Antibody Fv designs against a DUF4145 domain-containing protein

The target was a DUF4145 domain-containing protein from Candidatus Berkelbacteria, possibly a single domain of it. The site was mostly helical and rich in lysine, glutamine and asparagine.

Target sequence: MKKKSREIEVFDMIVGGIGRIFSRPFQKIFSSGKKISWQEVEDEFRRLDGIMRLGGEAHFRQAVIEADNFLDKVLKSRGALGKTLGERLKNIEKKFNQVGYQSAWNGHKLRNRIVHEHQFELLSREAQKALSNLKNAIKDLV

Starting Fv, heavy (HC) and light (LC) variable domains: VH: EVQLQQSGPELVKPGASVKISCKASGYTSTGHFINWVKQSHGKSLEWIGNINRYRGRTSYNQKFKGKATLTVDKSSTTAYMELRSLTSEDSAVYYCTRVEIGELYPAYWGQGTTLTVSS VL: DIVMTQSHKFMSTSVGDRVSITCKASQDVSFFLAWYQQKPGQSPKLLIYSADTRATGVPDRFTGSGSGTDFTFTISSVQAEDLAVYYCQQLYSDTTTFGGGTKLEIK

Computed backbone of the complex, before any changes:
């Protein structure tokens, strides 16, 4: 079981990944009872870091959006209720420590700017900070 | 503009207890966590703990467990810190701080409450 | 606990000088680092957060840099009103910790 296959998989996702993610109409299946393992978290963090290493604004946007999506997956796996990630954060606040909760909101705010502000330019350092915040929130929940 | 108003200075004898209050004004709908910080004369700042003002959940610096008790009055949103079994080592300025939702770093600090423990 | 070390307890400088204050974390704290100014008799004031972002209303002469374990706070041209103690704080762990402070004295 080698980490290099994930780097190749990350490259393939970047070439077409953002479009594929946004073109998905719905995730029909939601499993709030399925726990996310530490190994799954580490694998996802390595994949996201790989996207960041490719460089360029498109990859920075992809990494932040996908980290936000993974946070939402973890929230659902912990039984968080709500129609949006923000609602799920409020619903599950008691399971966070202060740093984790505030990190989740901080990272999610940048993701919202990325998707809603058409002229927003995302710099590497801003993406790194958002990614660090989203990772910190995810670790607080697992 | 948000202001955190702390109760006034306290002069107490060793062995007593004191309860310091922290009340927000002008901005009451944000920030779920109130943090408390100790500053002894000529020394750095030490984090004591925090309290989630809606849930009442606390987290303490291990150094202050048994010394400090954090509570909140949910009806008035006033936070309290009780310090018990006071000694001269507890003489300090105590601050409350508030972190805005979606921010990690306290932008709002109370004016400080000076505690003097003297025999 | 994560230990935050400011290697200089005191620094003496003159108006117009460039001064840099360092802060070292005992373990990787990523970008979760803030700088505060505390003038005599006042509460701490947040100047820099997330290692390098100025808080609202903070003059451009105050900058921060670094990530991980090594952080620097710089005043590009010191002013008389910059007489204060400067503290770093990590907010990576739930047990947040402060540096010992660096007192800036103006000649």
């Amino acid at each position: 079981m080698k980490k290099k296959s994930r780097e190749i998989e990350v490259f393939d996702m970047i070439v077409g990944g953002i479009g594929r993610i946004f073109s998905r109409p719905f995730q029909k299946i939601f499993s709030s009872g399925k726990k996310i393992s530490w190994q799954e978290v580490e694998d996802e963090f390595r994949r996201l870091d790989g996207i960041m290493r490719l460089g360029g604004e498109a990859h920075f946007r992809q990494a932040v959006i996908e980290a936000d999506n993974f946070l939402d997956k973890v929230l659902k796996s912990r039984g968080a209720l709500g129609k949006t990630l923000g609602e799920r954060l409020k619903n599950i606040e008691k399971k966070f420590n202060q740093v984790g909760y505030q990190s989740a909101w901080n990272g999610h705010k940048l993701r919202n700017r990325i998707v809603h502000e058409h002229q927003f330019e995302l710099l590497s350092r801003e993406a790194q900070k958002a990614l660090s915040n989203l990772k910190n929130a995810i670790k607080d929940l697992v | 503009e948000v202001q955190l108003q702390q109760s006034g200075p306290e002069l107490v004898k060793p062995g007593a207890s004191v309860k310091i209050s922290c009340k927000a004004s002008g901005y009451t709908s944000t920030g779920h966590f109130i943090n408390w910080v100790k500053q002894s004369h000529g020394k750095s700042l030490e984090w004591i703990g925090n309290i989630n003002r809606y849930r009442g959940r606390t987290s303490y610096n291990q150094k202050f467990k048994g010394k400090a008790t954090l509570t909140v009055d949910k009806s008035s949103t006033t936070a309290y810190m009780e310090l018990r079994s006071l000694t001269s080592e507890d003489s300090a300025v105590y601050y409350c701080t508030r972190v805005e939702i979606g921010e990690l770093y306290p932008a709002y600090w109370g004016q400080g409450t000076t505690l003097t423990v003297s025999s | 606990d994560i230990v935050m070390t400011q290697s200089h307890k005191f620094m003496s400088t003159s108006v117009g000088d460039r001064v840099s204050i360092t802060c070292k974390a005992s373990q990787d704290v990523s970008f979760f680092l803030a700088w505060y100014q505390q003038k005599p008799g006042q509460s701490p004031k947040l100047l820099i957060y997330s290692a390098d972002t100025r808080a609202t209303g903070v003059p451009d002469r105050f900058t921060g840099s670094g990530s991980g374990t090594d952080f620097t706070f710089t005043i590009s041209s010191v002013q008389a009103e910059d007489l204060a103690v400067y503290y770093c704080q990590q907010l990576y762990s739930d047990t947040t910790t402060f540096g010992g402070g660096t007192k800036l004295e103006i000649k």

Nothing was measured in the lab; all structures and effects on binding were computed. Numbering runs sequentially along each chain rather than by an antibody scheme. Binder residues carry HC or LC, and unprefixed residues belong to the target. Each design was built on the best one so far, called the parent sequence.

With LC D52Y, predicted binding deteriorated sharply versus the parent sequence. LC Asp52, in CDR-L2, had formed salt bridges with Arg125 and Lys129. Tyrosine lay against Arg125 and hydrogen-bonded to its backbone, but offered no countercharge to this basic patch, which probably explained the loss.

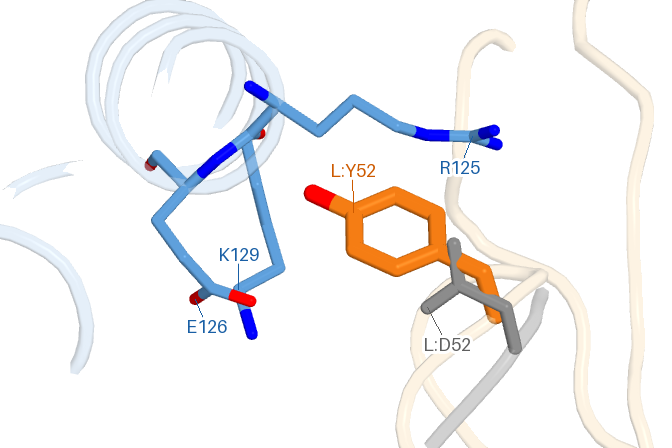
LC D52Y beside target Arg125, Glu126 and Lys129, with the old side chain gray, the new one orange and target residues blue. In every panel, a dashed line is a polar contact in that particular model; the text goes by what most predictions agree on, which may be fewer bonds.

HC N52Q/LC Y92R was predicted to leave binding about as it was. In CDR-H2, HC Gln52 lost the hydrogen bond that asparagine had made to Glu93. In CDR-L3, LC Arg92 replaced a glancing tyrosine contact with a hydrogen bond to Asn136, but put positive charge near Lys139. Gains and losses may have cancelled, and neither edit was kept.

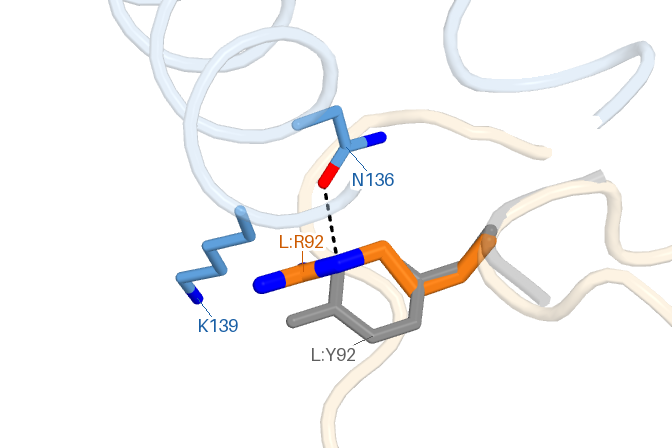
LC Y92R with target Asn136 and Lys139, the old binder overlaid on the new pose.

The modelled complex bearing HC I101S/LC F32L was much looser than with the parent sequence. HC Ile101, in CDR-H3, had rested against Tyr101 and Trp105, whereas serine found no lasting contact. LC Phe32, in CDR-L1, had covered Ser132, Asn133 and Asn136, whereas leucine only grazed the asparagines. Lost packing was the likely cause, though the cost could not be divided between the edits.

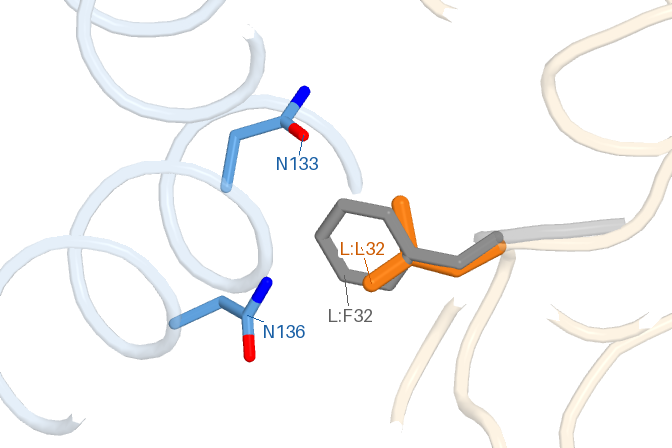
LC F32L with target Asn133 and Asn136, the old binder overlaid on the new pose.

The LC D52L design was computed to be a severely impaired binder. Leucine lay against Arg125, but the aspartate's salt bridges to Arg125 and Lys129 were gone. An aromatic and an aliphatic replacement had now both fared badly, suggesting that packing could not substitute for charge here.

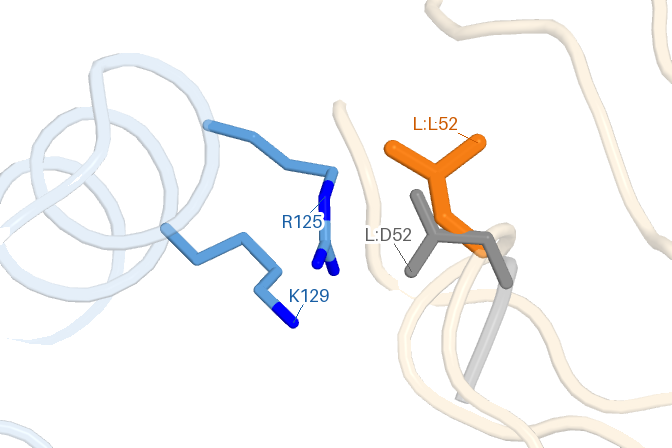
LC D52L with target Arg125 and Lys129.

LC F32H neither raised nor lowered predicted affinity appreciably. Histidine still lay against Asn133, and it hydrogen-bonded to Ser132 and Asn136 where phenylalanine had only packed. This polar surface seemed to accept either ring, and the parent sequence was retained.

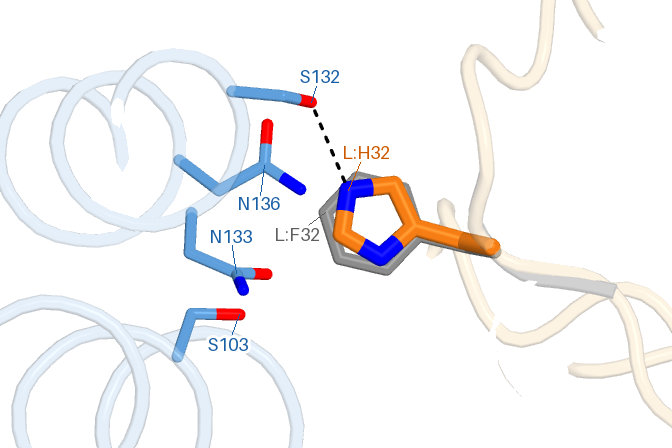
LC F32H with target Ser103, Ser132, Asn133 and Asn136.

With LC F31T, predicted binding fell far below that of the parent sequence. LC Phe31, in CDR-L1, had lain across Arg125, Gln128 and Lys129, whose long side chains can offer a ring a good deal of nonpolar surface. Threonine was probably too small to cover them, but the design could not be placed reliably, so its contacts were unknown.

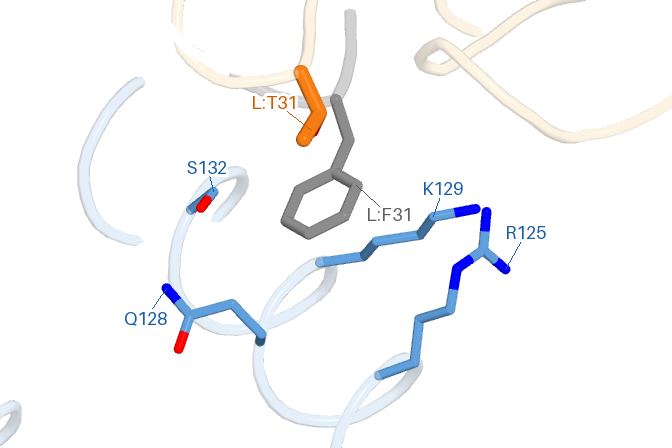
LC F31T with target Arg125, Gln128, Lys129 and Ser132.

LC S50E left modelled binding essentially unchanged. Glutamate at this CDR-L2 position kept serine's contacts with Lys129 and added hydrogen bonds to Asn106 and Asn133, while HC Ile101 lost its packing on Tyr101. That loss, or the cost of stripping water from a carboxylate, may have offset the new bonds. The edit was not kept.

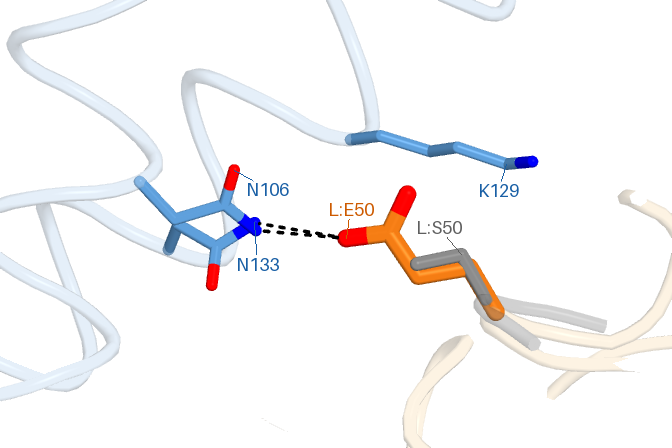
LC S50E with target Asn106, Lys129 and Asn133.

The complex bearing LC T95P was predicted to be tighter than with the parent sequence. Neither threonine nor proline at this CDR-L3 position touched the target consistently. Elsewhere, the LC Tyr92 backbone gained a hydrogen bond to Asn136, HC Leu104 reached Asn106, and HC Phe33 moved from Gln98 to Gln102, while HC hydrogen bonds to Gln98 and Lys94 were lost. Proline restricts the backbone, so it may have acted indirectly by shaping the loop. This design became the parent sequence.

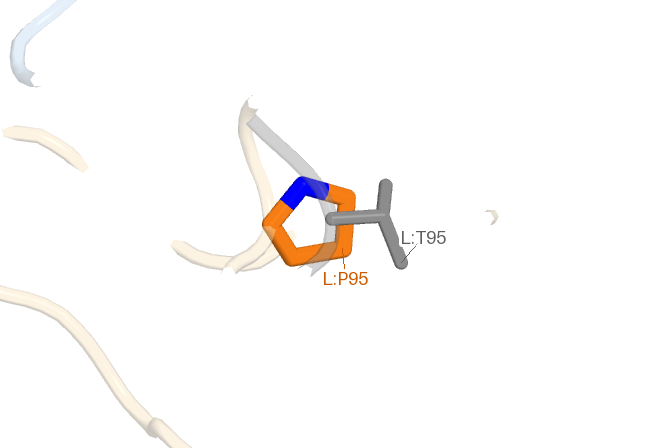
LC T95P, with no target residue near enough to be drawn.

HC L104H/LC T53D gave a predicted improvement in binding. In CDR-H3, HC Leu104 had packed against Gln102 and Asn106; histidine lay against Val99, Gln102 and Ser103 and hydrogen-bonded to Ser103 and Asn133. In CDR-L2, LC Asp53 replaced threonine's hydrogen bond to Lys129 with salt bridges to Arg125 and Lys129. A polar ring among polar residues and an acid beside the basic patch were both plausible gains, but neither was tested alone. Both were carried forward.

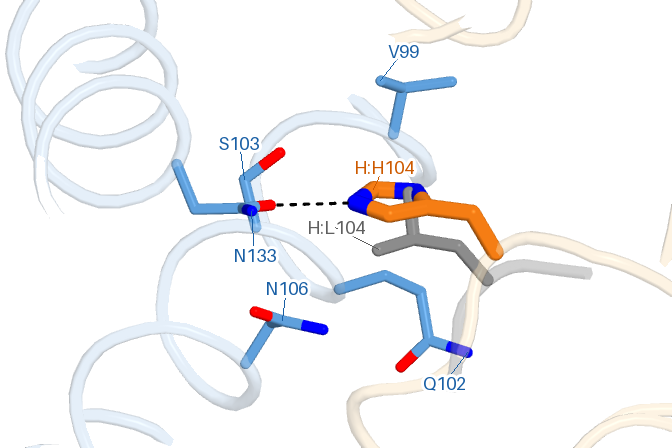
HC L104H with target Val99, Gln102, Ser103, Asn106 and Asn133.

LC D94Q lowered predicted affinity relative to the new parent sequence. There, LC Asp94 in CDR-L3 had hydrogen-bonded to the Gln98 side chain and the backbone of Gln98 and Val99. Glutamine merely rested against Asn97 and Val99. The short carboxylate probably suited this stretch of backbone better than a longer, neutral amide.

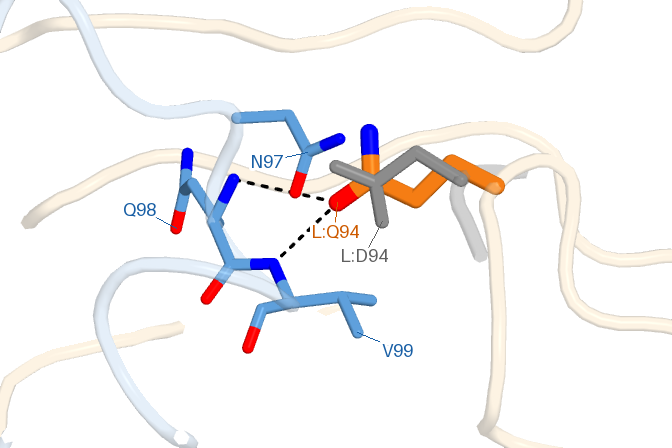
LC D94Q with target Asn97, Gln98 and Val99.

With HC R57E/LC F31L, computed binding deteriorated greatly. HC Arg57, in CDR-H2, had hydrogen-bonded to the backbone of Lys94 and Phe96, and LC Phe31 had lain against Lys129. No dependable binding geometry emerged for this design. Glutamate cannot donate hydrogen bonds as arginine does, and leucine lacks a flat ring, so either edit could have been responsible.

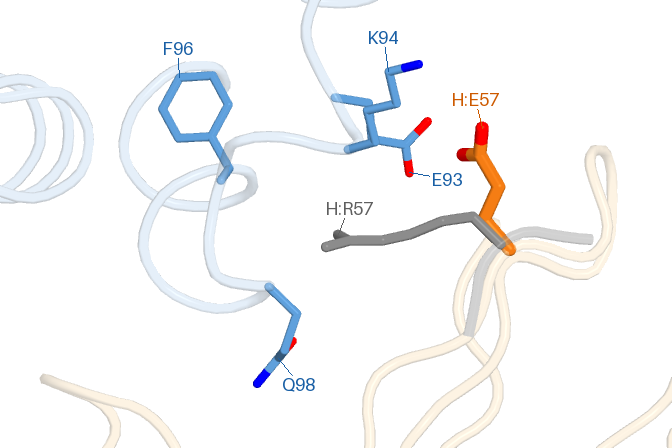
HC R57E with target Glu93, Lys94, Phe96 and Gln98, the variant overlaid on the earlier design's pose.

HC R55S/LC Y92H was expected to leave binding much the same. In CDR-H2, HC Ser55 held Glu93 by a hydrogen bond in place of arginine's salt bridge. LC His92 kept the backbone bond to Asn136 but lost tyrosine's packing there and its bond to Lys139. Neither original side chain appeared essential, and the parent sequence stood.

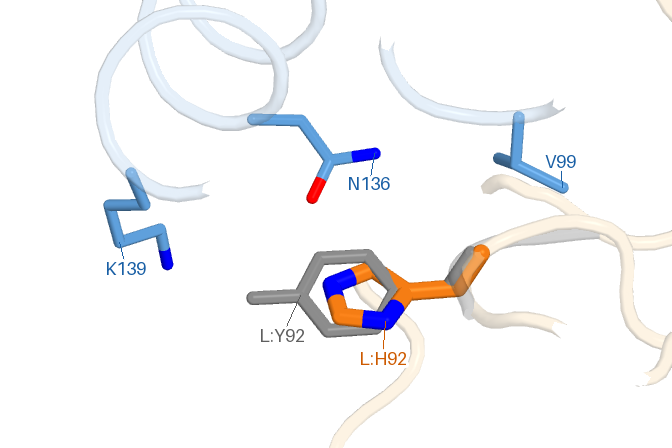
LC Y92H with target Val99, Asn136 and Lys139.

The complex bearing LC F32N/L91F was modelled as tighter than with the parent sequence. LC Asn32 exchanged phenylalanine's broad packing for a hydrogen bond to Asn133, while HC His104 lost its own bond to that residue. LC position 91, in CDR-L3, only brushed Val99 as either leucine or phenylalanine. These contacts did not readily explain the gain. The edits entered the parent sequence together.

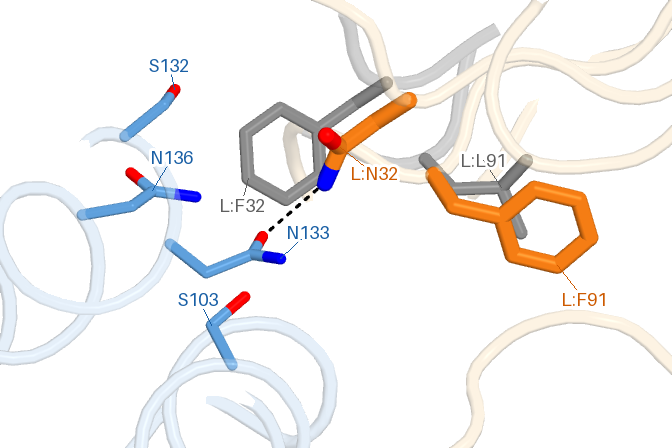
LC F32N/L91F with target Ser103, Ser132, Asn133 and Asn136.

The LC F31Y/F91Y design was predicted to be a far poorer binder. LC Tyr31 kept the ring contacts with Arg125, Gln128 and Lys129 and added a hydrogen bond to Gln128, while LC Tyr91 still hardly reached Val99. However, the Fv shifted on the target, and HC Phe33 left Tyr101 and Gln102 for Gln98. One or both added hydroxyls may have been hard to accommodate in the earlier arrangement.

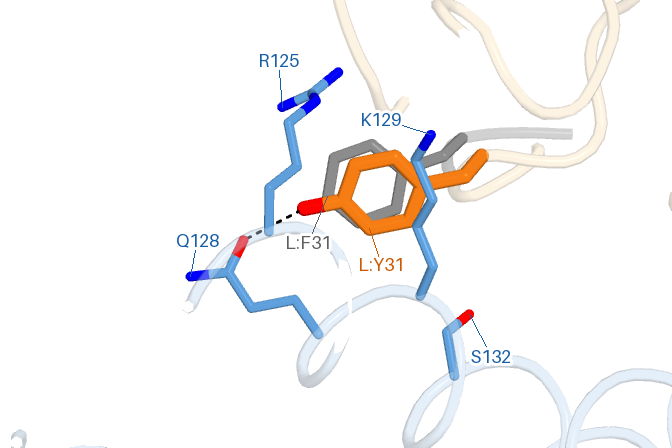
LC F31Y with target Arg125, Gln128, Lys129 and Ser132.

LC F31R/N32Q lowered computed affinity steeply. LC Arg31 made no stable contact in place of the ring's packing, perhaps because Arg125 and Lys129 repelled it. LC Gln32 bonded to Asn106 rather than Asn133, and the Fv moved, rearranging the HC contacts around Gln98.

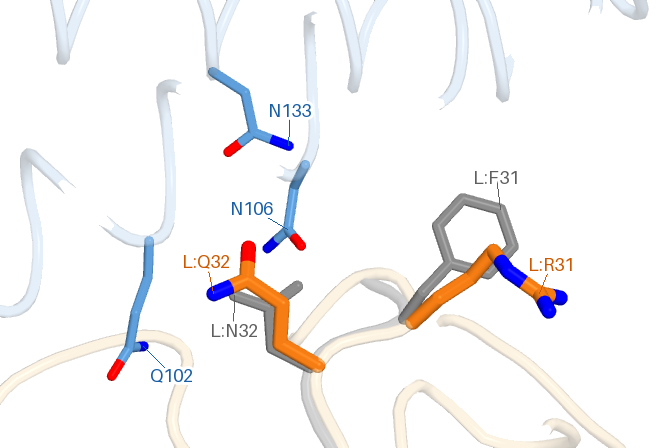
LC F31R/N32Q with target Gln102, Asn106 and Asn133, the old binder overlaid on the new pose.

With LC F31Q/T96V, predicted binding was much weaker than for the parent sequence. LC Gln31 left Arg125, Gln128 and Lys129 and only skimmed Asn106. In CDR-L3, LC Val96 remained marginal to the interface, as threonine had been, and the Fv again shifted. Loss of the ring was the likelier cause, given the result for LC F31T alone.

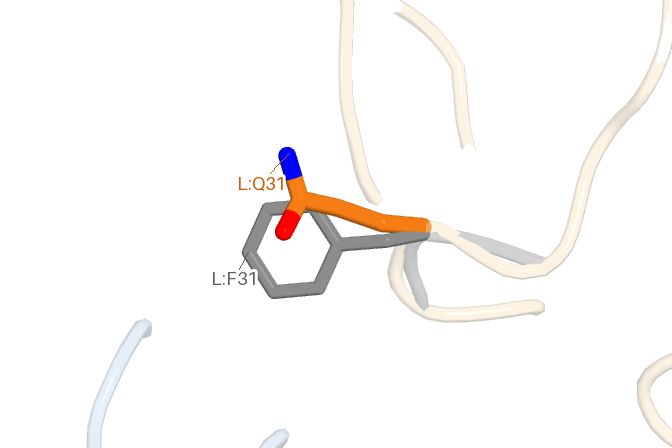
LC F31Q, the old binder overlaid on the new pose, with no target residue near enough to be drawn.

The best design overall carried HC L104H and LC F32N/T53D/L91F/T95P. It was predicted to bind far better than the starting Fv, and its interface was modelled with confidence.

Final sequence: VH: EVQLQQSGPELVKPGASVKISCKASGYTSTGHFINWVKQSHGKSLEWIGNINRYRGRTSYNQKFKGKATLTVDKSSTTAYMELRSLTSEDSAVYYCTRVEIGEHYPAYWGQGTTLTVSS VL: DIVMTQSHKFMSTSVGDRVSITCKASQDVSFNLAWYQQKPGQSPKLLIYSADDRATGVPDRFTGSGSGTDFTFTISSVQAEDLAVYYCQQFYSDPTTFGGGTKLEIK

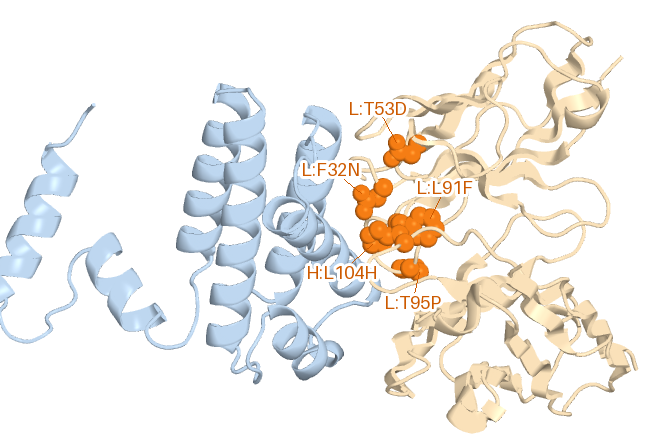
The whole final complex, with the target pale blue, the binder pale orange and side chains that differ from the start as orange spheres.

Taken together, the predictions favored meeting the basic patch at Arg125 and Lys129 with both charge and a plain aromatic ring. LC Asp52 and LC Phe31 had the clearest support, and LC Asp53 added acid as part of a favorable pair. At Gln98 and Val99, they favored the short carboxylate of LC Asp94, followed by LC Pro95. The polar surface around Ser103 and Asn133 suited hydrogen-bonding side chains such as HC His104 and LC Asn32, the latter accompanied by LC Phe91. Hydrophobic HC Ile101 against Trp105 and the hydrogen-bond donor HC Arg57 at the Lys94 and Phe96 backbone also looked worth keeping, though each was changed only alongside another edit.

The predictions argued against removing the charge at LC 52 or LC 94, and against replacing LC Phe31, since every design that did so fared far worse, even one with tyrosine. They were more tolerant at LC 50, LC 92 and HC 55, and added hydrogen bonds alone were no reliable sign of tighter predicted binding.